An aspartate sits in a loop of a Streptomyces inositol monophosphatase family protein, at a site it shares with several arginines and a hydrophobic patch. That protein is the target here, and the binder is a nanobody. Every structure and outcome below is a prediction, with no binding measurement behind it.

Target sequence: YTALAGAGAFVDGRPLHVSRTGELGLGIVATSQARPDEDEGVVRRVGSSITAMLFDALVVRTSVPATLHLVNVAAGRIDAFWQFAGARADLLPGALLVTEAGGRISDTEGRPWTPQSDSFLAAAPALHAQAVATLSR

Starting nanobody: QVKLQESGGGLVQPGGSLRLSCASSVPLSSLNAHGWYRQAPGKQRELVAGIRRDGGTFYADSVKGRFTISRDDAKNTVFLQMNSLTTEDTAVYYCNARLIVNGLAINYWGQGTQVTVSS

This is the structural model for those sequences.
Amino acid sequence: YTALAGAGAFVDGRPLHVSRTGELGLGIVATSQARPDEDEGVVRRVGSSITAMLFDALVVRTSVPATLHLVNVAAGRIDAFWQFAGARADLLPGALLVTEAGGRISDTEGRPWTPQSDSFLAAAPALHAQAVATLSR
Amino acid sequence: QVKLQESGGGLVQPGGSLRLSCASSVPLSSLNAHGWYRQAPGKQRELVAGIRRDGGTFYADSVKGRFTISRDDAKNTVFLQMNSLTTEDTAVYYCNARLIVNGLAINYWGQGTQVTVSS
């Protein structure tokens, strides 16, 4: 999988595109697990986010690694990925891949994401606002 | 392989109605969700309406109250009833089905049916 800013996302030279799914209730969404050393508040936030998505999304997945989920978002195989975790510079390649595939990157409150953000959201563009609304409760 | 065939498109005057059909080559119950999308000239394909296997329905804001998605499992057919049509509804309408295998989507698309709303 390859991406270059402004040039698109690719697998074996073929373009990648995020899904056109426009409704969270038709969507497949994914998150990773909280680390064992995570603060109790973060662990509870992860748990409540999964509960919220179980009510709103068609399918909720929880697995590692985050990079596989980002590849799946970029390829349109799932519709969104979110994570609550401290600084994650290893998300940068996947964030670029999703962006170049036409997806939206933010924190879970819809603000611009940086490696210093305390949450991460990658989503199909038509679904992003609904994902923020669900994840912000 | 799932095959989807749309029908029911055509030319209609503003305020008129059309009913689109999407015939499925497999039972609707074997698929997780169905949807109708449309693509107007120069625009990207957008979701118009969706229906889950459990009966939950979803609509774009631009069509709420005017369009109704439904399914008939005995006929393996998904429908879109379109009422109070305006020129802004002119587009190619595509049927979609989602199959979820190991938590990943496989999307099947029909070839599309043209809907033209003009006086």

Numbering runs sequentially along each chain, without an antibody scheme. In the starting model, Arg98 of the binder's CDR3 forms a salt bridge with that aspartate, Asp79. Further along CDR3, Ile100 lies on the target's Ile28, Leu58 and Val59, while Gly103, Leu104 and Ala105 run past its Arg61, Asn72 and Arg77. The binder's Leu47 and Phe58 cover the region around target Leu26. Each round mutates the parent sequence, meaning the best design so far, and is compared with it.

Round 1. What happens with A33G+R98P+N102G, in CDR1 and CDR3?

Result: Predicted binding is greatly reduced, and no reliable complex emerges. In the parent, Arg98 pairs with target Asp79 and hydrogen bonds to target Thr21 and the Leu26 backbone, which a proline side chain cannot do. The binder's Ala33 and Asn102 only graze the target, so losing the arginine is the likeliest cause, though it is not isolated.

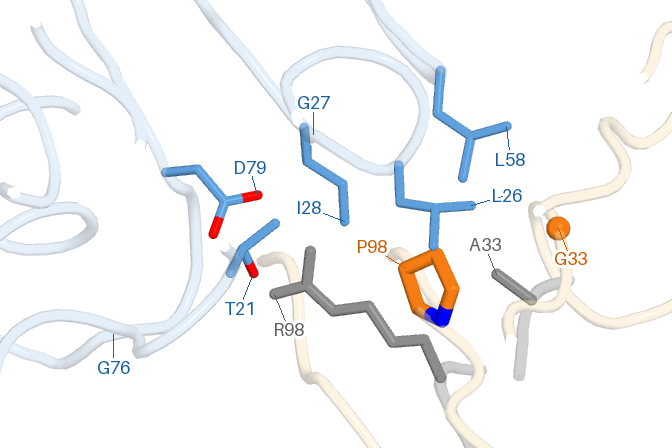
R98P and A33G, with old side chains in gray, new ones in orange, and target residues including Thr21, Leu26 and Asp79 in blue. Throughout, dashed lines are the polar contacts of just the one model drawn; the text counts only contacts that most of the models share.

Round 2. How does H34F+G56R+T57I, in CDR1 and CDR2, fare?

Result: It outperforms the parent in silico and becomes the new parent sequence. Binder positions 34 and 57 make no lasting target contact before or after, while Arg56 now brushes the target's Phe55 and Asp56. Charge attraction or better support for the binder's loops could contribute, but contacts this light do not explain the gain.

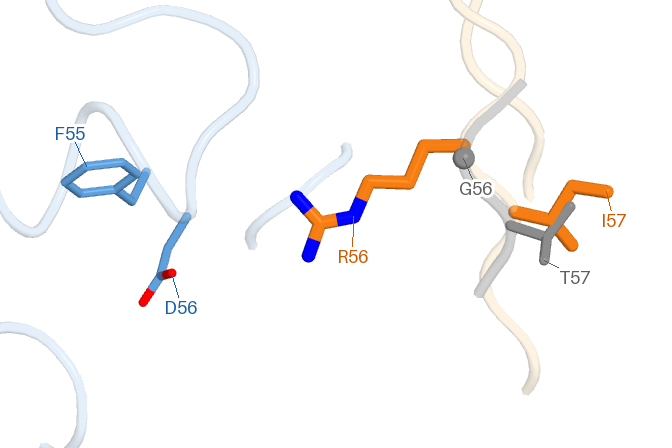
G56R and T57I, shown with target Phe55 and Asp56.

Round 3. What follows from R52G+L104F, in CDR2 and CDR3?

Result: Predicted affinity is lower, so the parent stays. The binder's Arg52 hydrogen bonds to the backbone of target Gly25 and rests against Leu58, whereas glycine only skims that surface. Phe104 keeps the leucine's contacts with target Arg61, Asn72 and Arg77 and adds Ile78, and binder Arg53 gains a hydrogen bond to the target's Leu54 backbone. These additions may fail to repay the loss of Arg52, or the ring itself may fit less well.

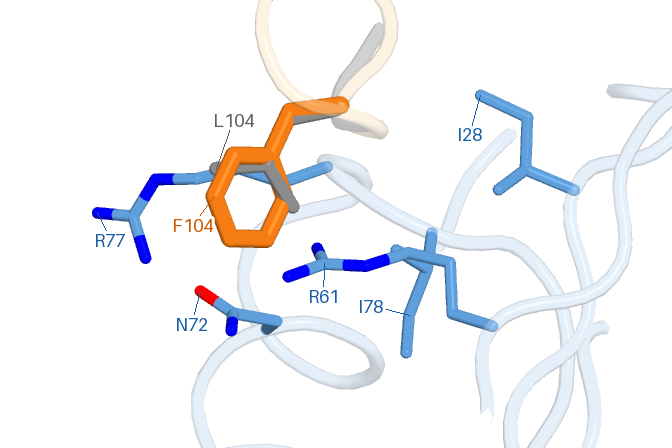
L104F among target Ile28, Arg61, Asn72, Arg77 and Ile78.

Round 4. What does G103S+A105W do in CDR3?

Result: The pair is predicted to be severely damaging, leaving the binder without a dependable placement. Both original residues bond through their backbones, Gly103 to target Arg61 and Ala105 to the backbone of target Arg77. Such a close approach probably leaves little room for larger side chains.

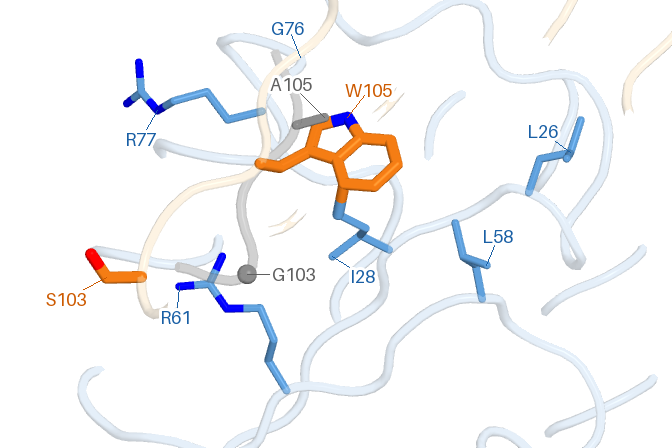
A105W and G103S, with target residues including Arg61, Gly76 and Arg77.

Round 5. How does the design respond to I51L+G103I+A105K?

Result: It underperforms by a wide margin in silico and yields no convincing complex. Ile51 in CDR2 has only a glancing contact with target Leu26, so suspicion falls on CDR3. Isoleucine may restrict the backbone at 103, and lysine at 105 would bring bulk and positive charge toward target Arg77.

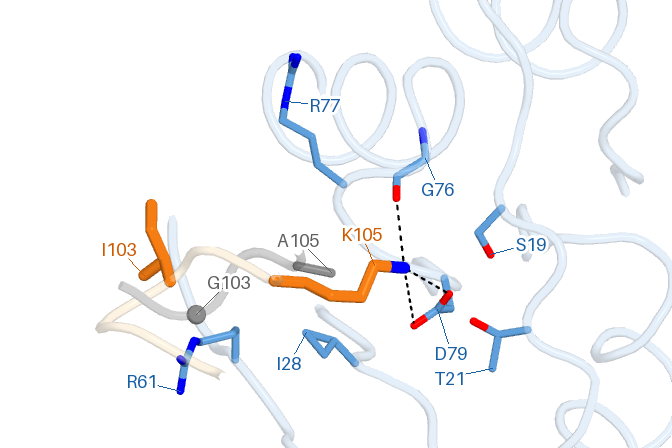
A105K and G103I, with target residues including Ile28, Arg61, Arg77 and Asp79.

Round 6. What is the effect of F58T+G103V, in CDR2 and CDR3?

Result: Predicted affinity is much lower, and the binding geometry is uncertain. The binder's Phe58 spreads its ring over target Glu23, Gly25 and Leu26, an area threonine is probably too small to cover. Branched valine may also disturb the backbone bond from position 103 to target Arg61. Either mutation could be responsible.

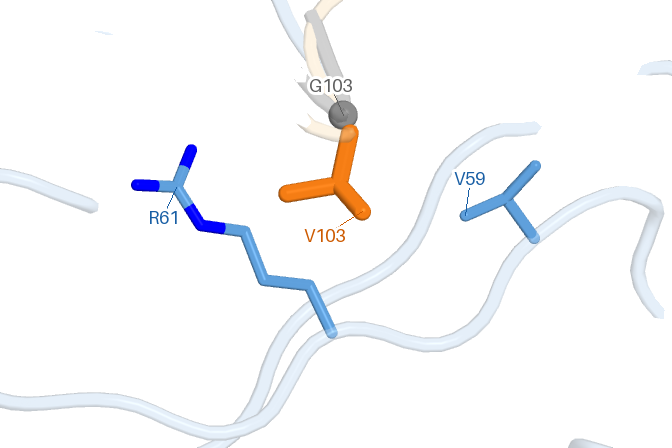
G103V, shown with target Val59 and Arg61.

Round 7. Where does R98I+G103R, within CDR3, lead?

Result: This combination is predicted to be strongly deleterious, with no settled binding mode. Isoleucine cannot reproduce Arg98's polar bonds to target Thr21, Leu26 and Asp79. An arginine at 103 is an unlikely substitute, since in the parent that position faces the target's similarly charged Arg61.

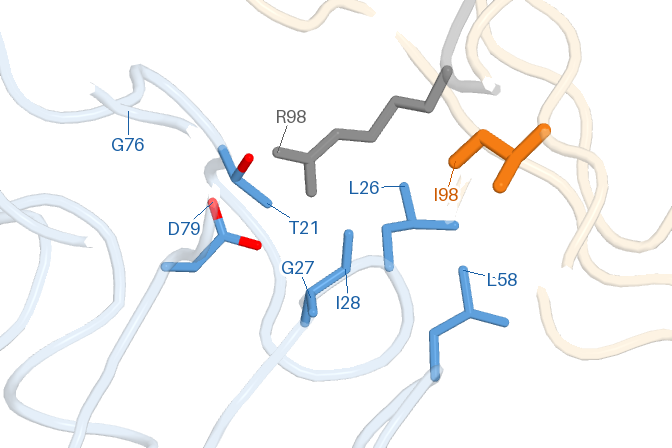
R98I, with target residues including Thr21, Leu26 and Asp79.

Round 8. How does F58Y+I100L+A105V compare with the parent sequence?

Result: Predicted binding is sharply reduced, and no trustworthy interface forms. Each mutation looks conservative, yet each alters a contact residue. Tyrosine adds a hydroxyl to the ring lying on target Glu23, Gly25 and Leu26, leucine reshapes the side chain on the hydrophobic patch, and valine adds branching beside the backbone bond to target Arg77. Similar chemistry need not mean similar fit.

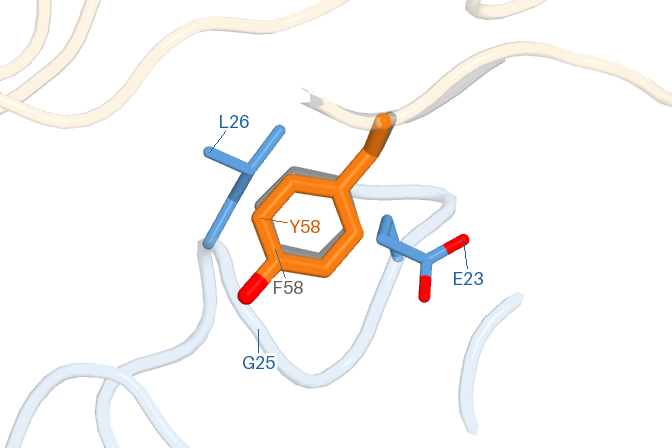
F58Y, shown with target Glu23, Gly25 and Leu26.

Round 9. What comes of R52K+R98S+I100V, in CDR2 and CDR3?

Result: The variant heavily underperforms in silico and cannot be placed with confidence. Serine has neither the reach nor the charge for Arg98's salt bridge to target Asp79. Lysine may not preserve Arg52's bond to target Gly25, and valine offers the hydrophobic patch less surface than Ile100, so several losses could add up.

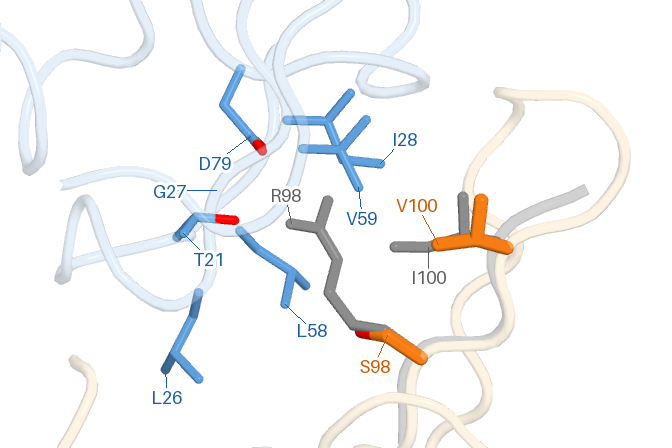
R98S and I100V laid onto the parent's pose, with target residues including Thr21, Ile28, Val59 and Asp79.

Round 10. What happens when CDR3 carries R98V+G103Y+L104E?

Result: Predicted affinity is far lower, with no credible bound arrangement. Valine removes the charge that pairs with target Asp79, and tyrosine puts a ring where glycine approaches target Arg61. Glutamate might seem suited to the target's Arg61 and Arg77, but it gives up Leu104's hydrophobic packing, and its own effect is hidden among the others.

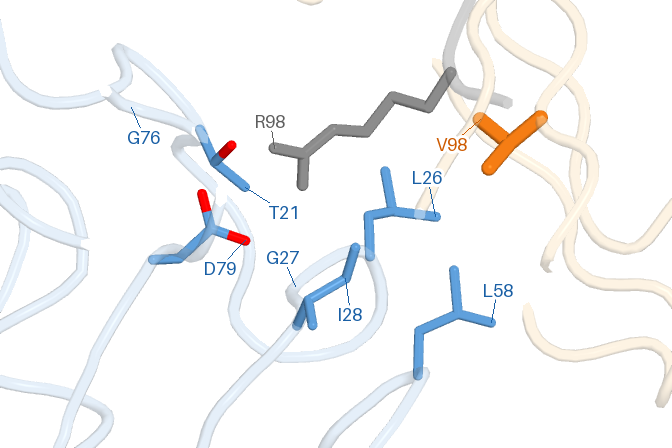
R98V, with target residues including Thr21, Ile28 and Asp79.

Round 11. How does G50E+L104Y+A105Y, in CDR2 and CDR3, perform?

Result: These mutations are predicted to be highly damaging together, and the complex is left unresolved. Glutamate introduces charge where Gly50 lightly meets the target's hydrophobic Leu26. The tyrosines enlarge the segment that lies against target Arg77, so crowding is plausible in both loops.

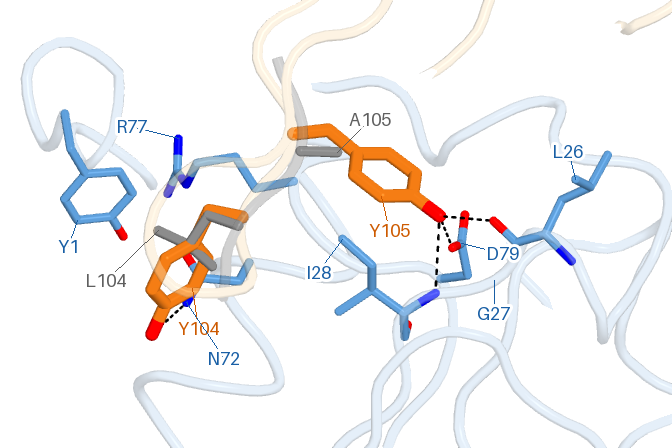
L104Y and A105Y, with target residues including Ile28, Asn72, Arg77 and Asp79.

Round 12. What does the CDR3 pair R98H+L104I change?

Result: Predicted binding is greatly reduced, again without a reliable complex. Histidine is shorter than arginine and mostly uncharged, so it probably cannot link target Thr21, Leu26 and Asp79 as Arg98 does. Isoleucine also moves the branch point of the side chain that rests on target Arg61, Asn72 and Arg77.

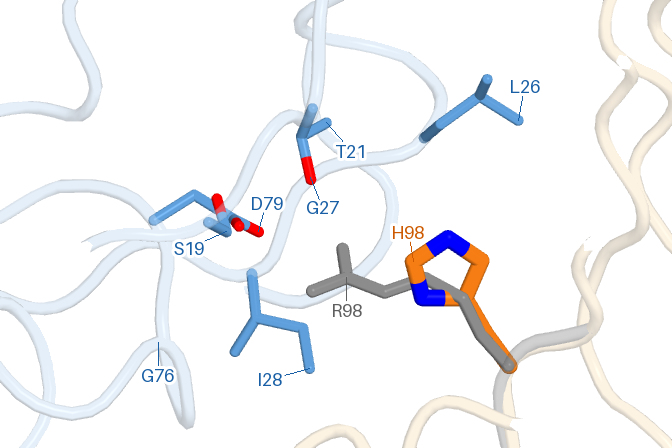
R98H laid onto the parent's pose, with target residues including Thr21, Leu26 and Asp79.

Round 13. What about I100L+L104I, also in CDR3?

Result: The swap underperforms the parent in silico. Leu100 keeps target Ile28 and Val59 but loses Leu58, while Ile104 retains only target Arg77. The binder's framework Tyr37 also loses its packing against target Arg20. Since these side chains are isomers, shape appears to matter. The complex survives L104I here, which points to R98H as the main problem in round 12.

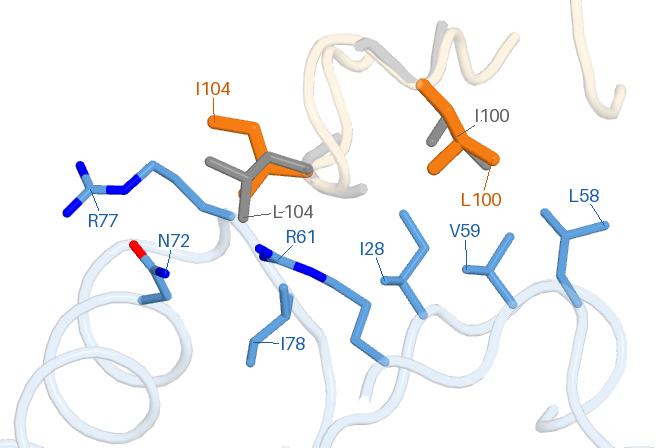
L104I and I100L, with target residues including Ile28, Leu58, Arg61 and Arg77.

Round 14. What is the effect of N102D+N107D in CDR3?

Result: Predicted affinity is much higher, and this variant becomes the parent sequence. Where Asn102 only grazes target Arg61, Asp102 hydrogen bonds to it through its own backbone. Position 107 stays peripheral, brushing target Ser19 as well as Gly76. Elsewhere, binder Tyr37 trades packing on target Arg20 for a hydrogen bond to the Gly22 backbone, binder Trp109 settles against Arg20, and binder Arg52 against target Leu26. Added negative charge plausibly suits this arginine-rich site, although neither aspartate forms a salt bridge and neither can be credited alone.

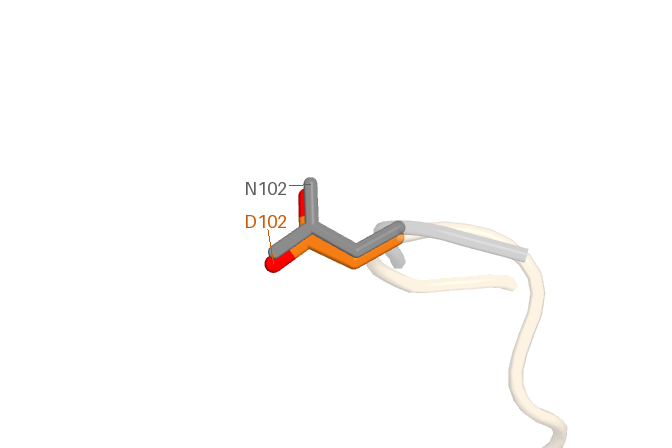
N102D, with no target residue close enough to be drawn.

Round 15. How does A33T+A105M, in CDR1 and CDR3, fare?

Result: The pair is predicted to be strongly deleterious. Thr33 sits more firmly on target Leu26 than alanine does. Met105 keeps the backbone bond to target Arg77 and adds packing on Ser19, Ile28 and the stretch from Gly76 to Asp79. However, the binder's Arg52, Asp102 and Trp109 lose the contacts gained in round 14. Extra local packing may come at the price of shifting the rest of the interface.

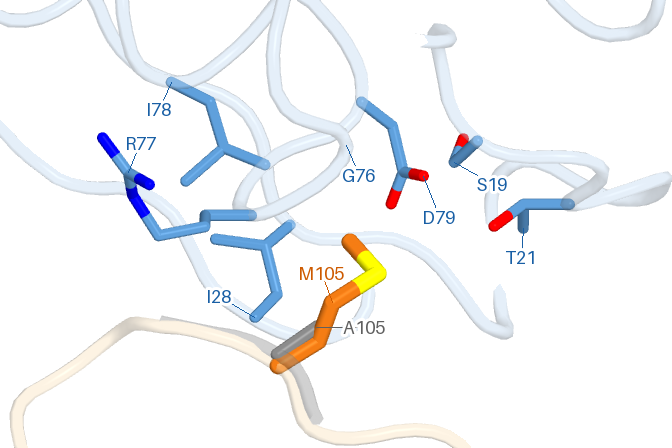
A105M, with target residues including Ser19, Ile28, Arg77 and Asp79.

Round 16. What follows from R56F+A105K, in CDR2 and CDR3?

Result: Predicted binding is drastically reduced, and no well-defined complex remains. Binder Arg56 has just a faint contact with target Phe55, whereas Ala105 bonds directly to the backbone of target Arg77. Lysine at 105, also present in round 5, is therefore the stronger suspect, though losing Arg56 may contribute.

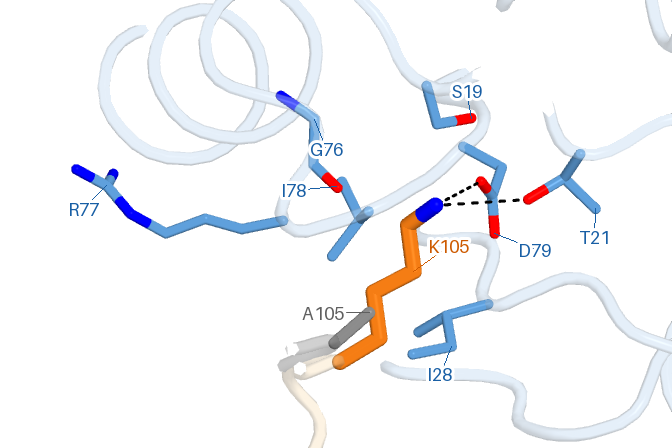
A105K, with target residues including Gly76, Arg77, Ile78 and Asp79.

Round 17. What does D102W+A105S+D107T do in CDR3?

Result: It substantially underperforms in silico, and the parent is kept. Ser105 retains the backbone bond and adds hydrogen bonds to the backbones of target Gly76 and Arg77. Yet Trp102 merely skims target Arg61, and Thr107 makes no lasting contact. The binder's Ile100, Gly103 and Trp109 also lose their respective contacts with target Leu58, Arg61 and Arg20. Removing both negative charges may explain this, but the serine cannot be cleared.

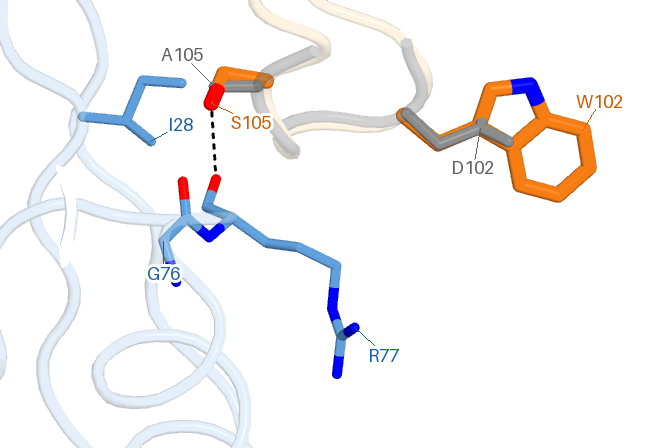
A105S and D102W, shown with target Ile28, Gly76 and Arg77.

The best design overall is that of round 14, carrying H34F+G56R+T57I+N102D+N107D. Its predicted binding is greatly improved over the start, and its interface is modelled with confidence.

Final nanobody: QVKLQESGGGLVQPGGSLRLSCASSVPLSSLNAFGWYRQAPGKQRELVAGIRRDGRIFYADSVKGRFTISRDDAKNTVFLQMNSLTTEDTAVYYCNARLIVDGLAIDYWGQGTQVTVSS

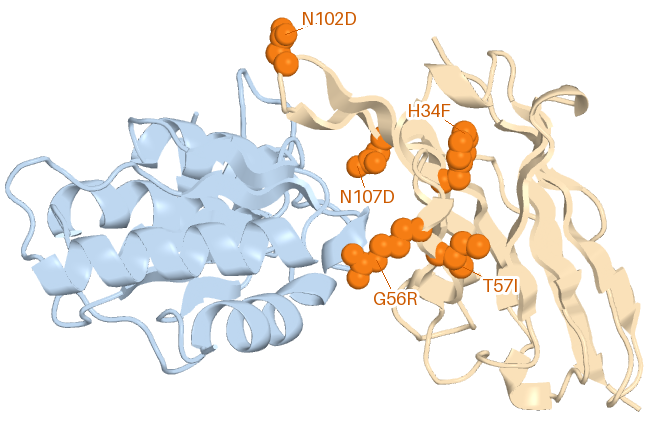
The whole final complex, with the target in pale blue, the binder in pale orange, and side chains that differ from the start as orange spheres.

The predictions favor a binder anchored by CDR3. Position 98 calls for arginine, whose length and charge reach target Thr21, Leu26 and Asp79. Isoleucine at 100 suits the target's Ile28, Leu58 and Val59, and leucine at 104 lies against its Arg61 and Arg77. Glycine at 103 and alanine at 105 appear to let the backbone bond to those same arginines. Every variant altering 98, 103 or 105 has far lower predicted affinity, although none of these positions is mutated alone.

Around that core, the favored design keeps Leu47, Arg52 and aromatic Phe58 around target Leu26, with framework Tyr37 at target Gly22 and Trp109 at target Arg20. It carries Phe34, Arg56 and Ile57 as a group, and aspartates at 102 and 107 as a pair. The predictions argue against enlarging 103 or 105, replacing Arg98, treating leucine and isoleucine as interchangeable, and adding contacts at one position while the rest of the interface gives way.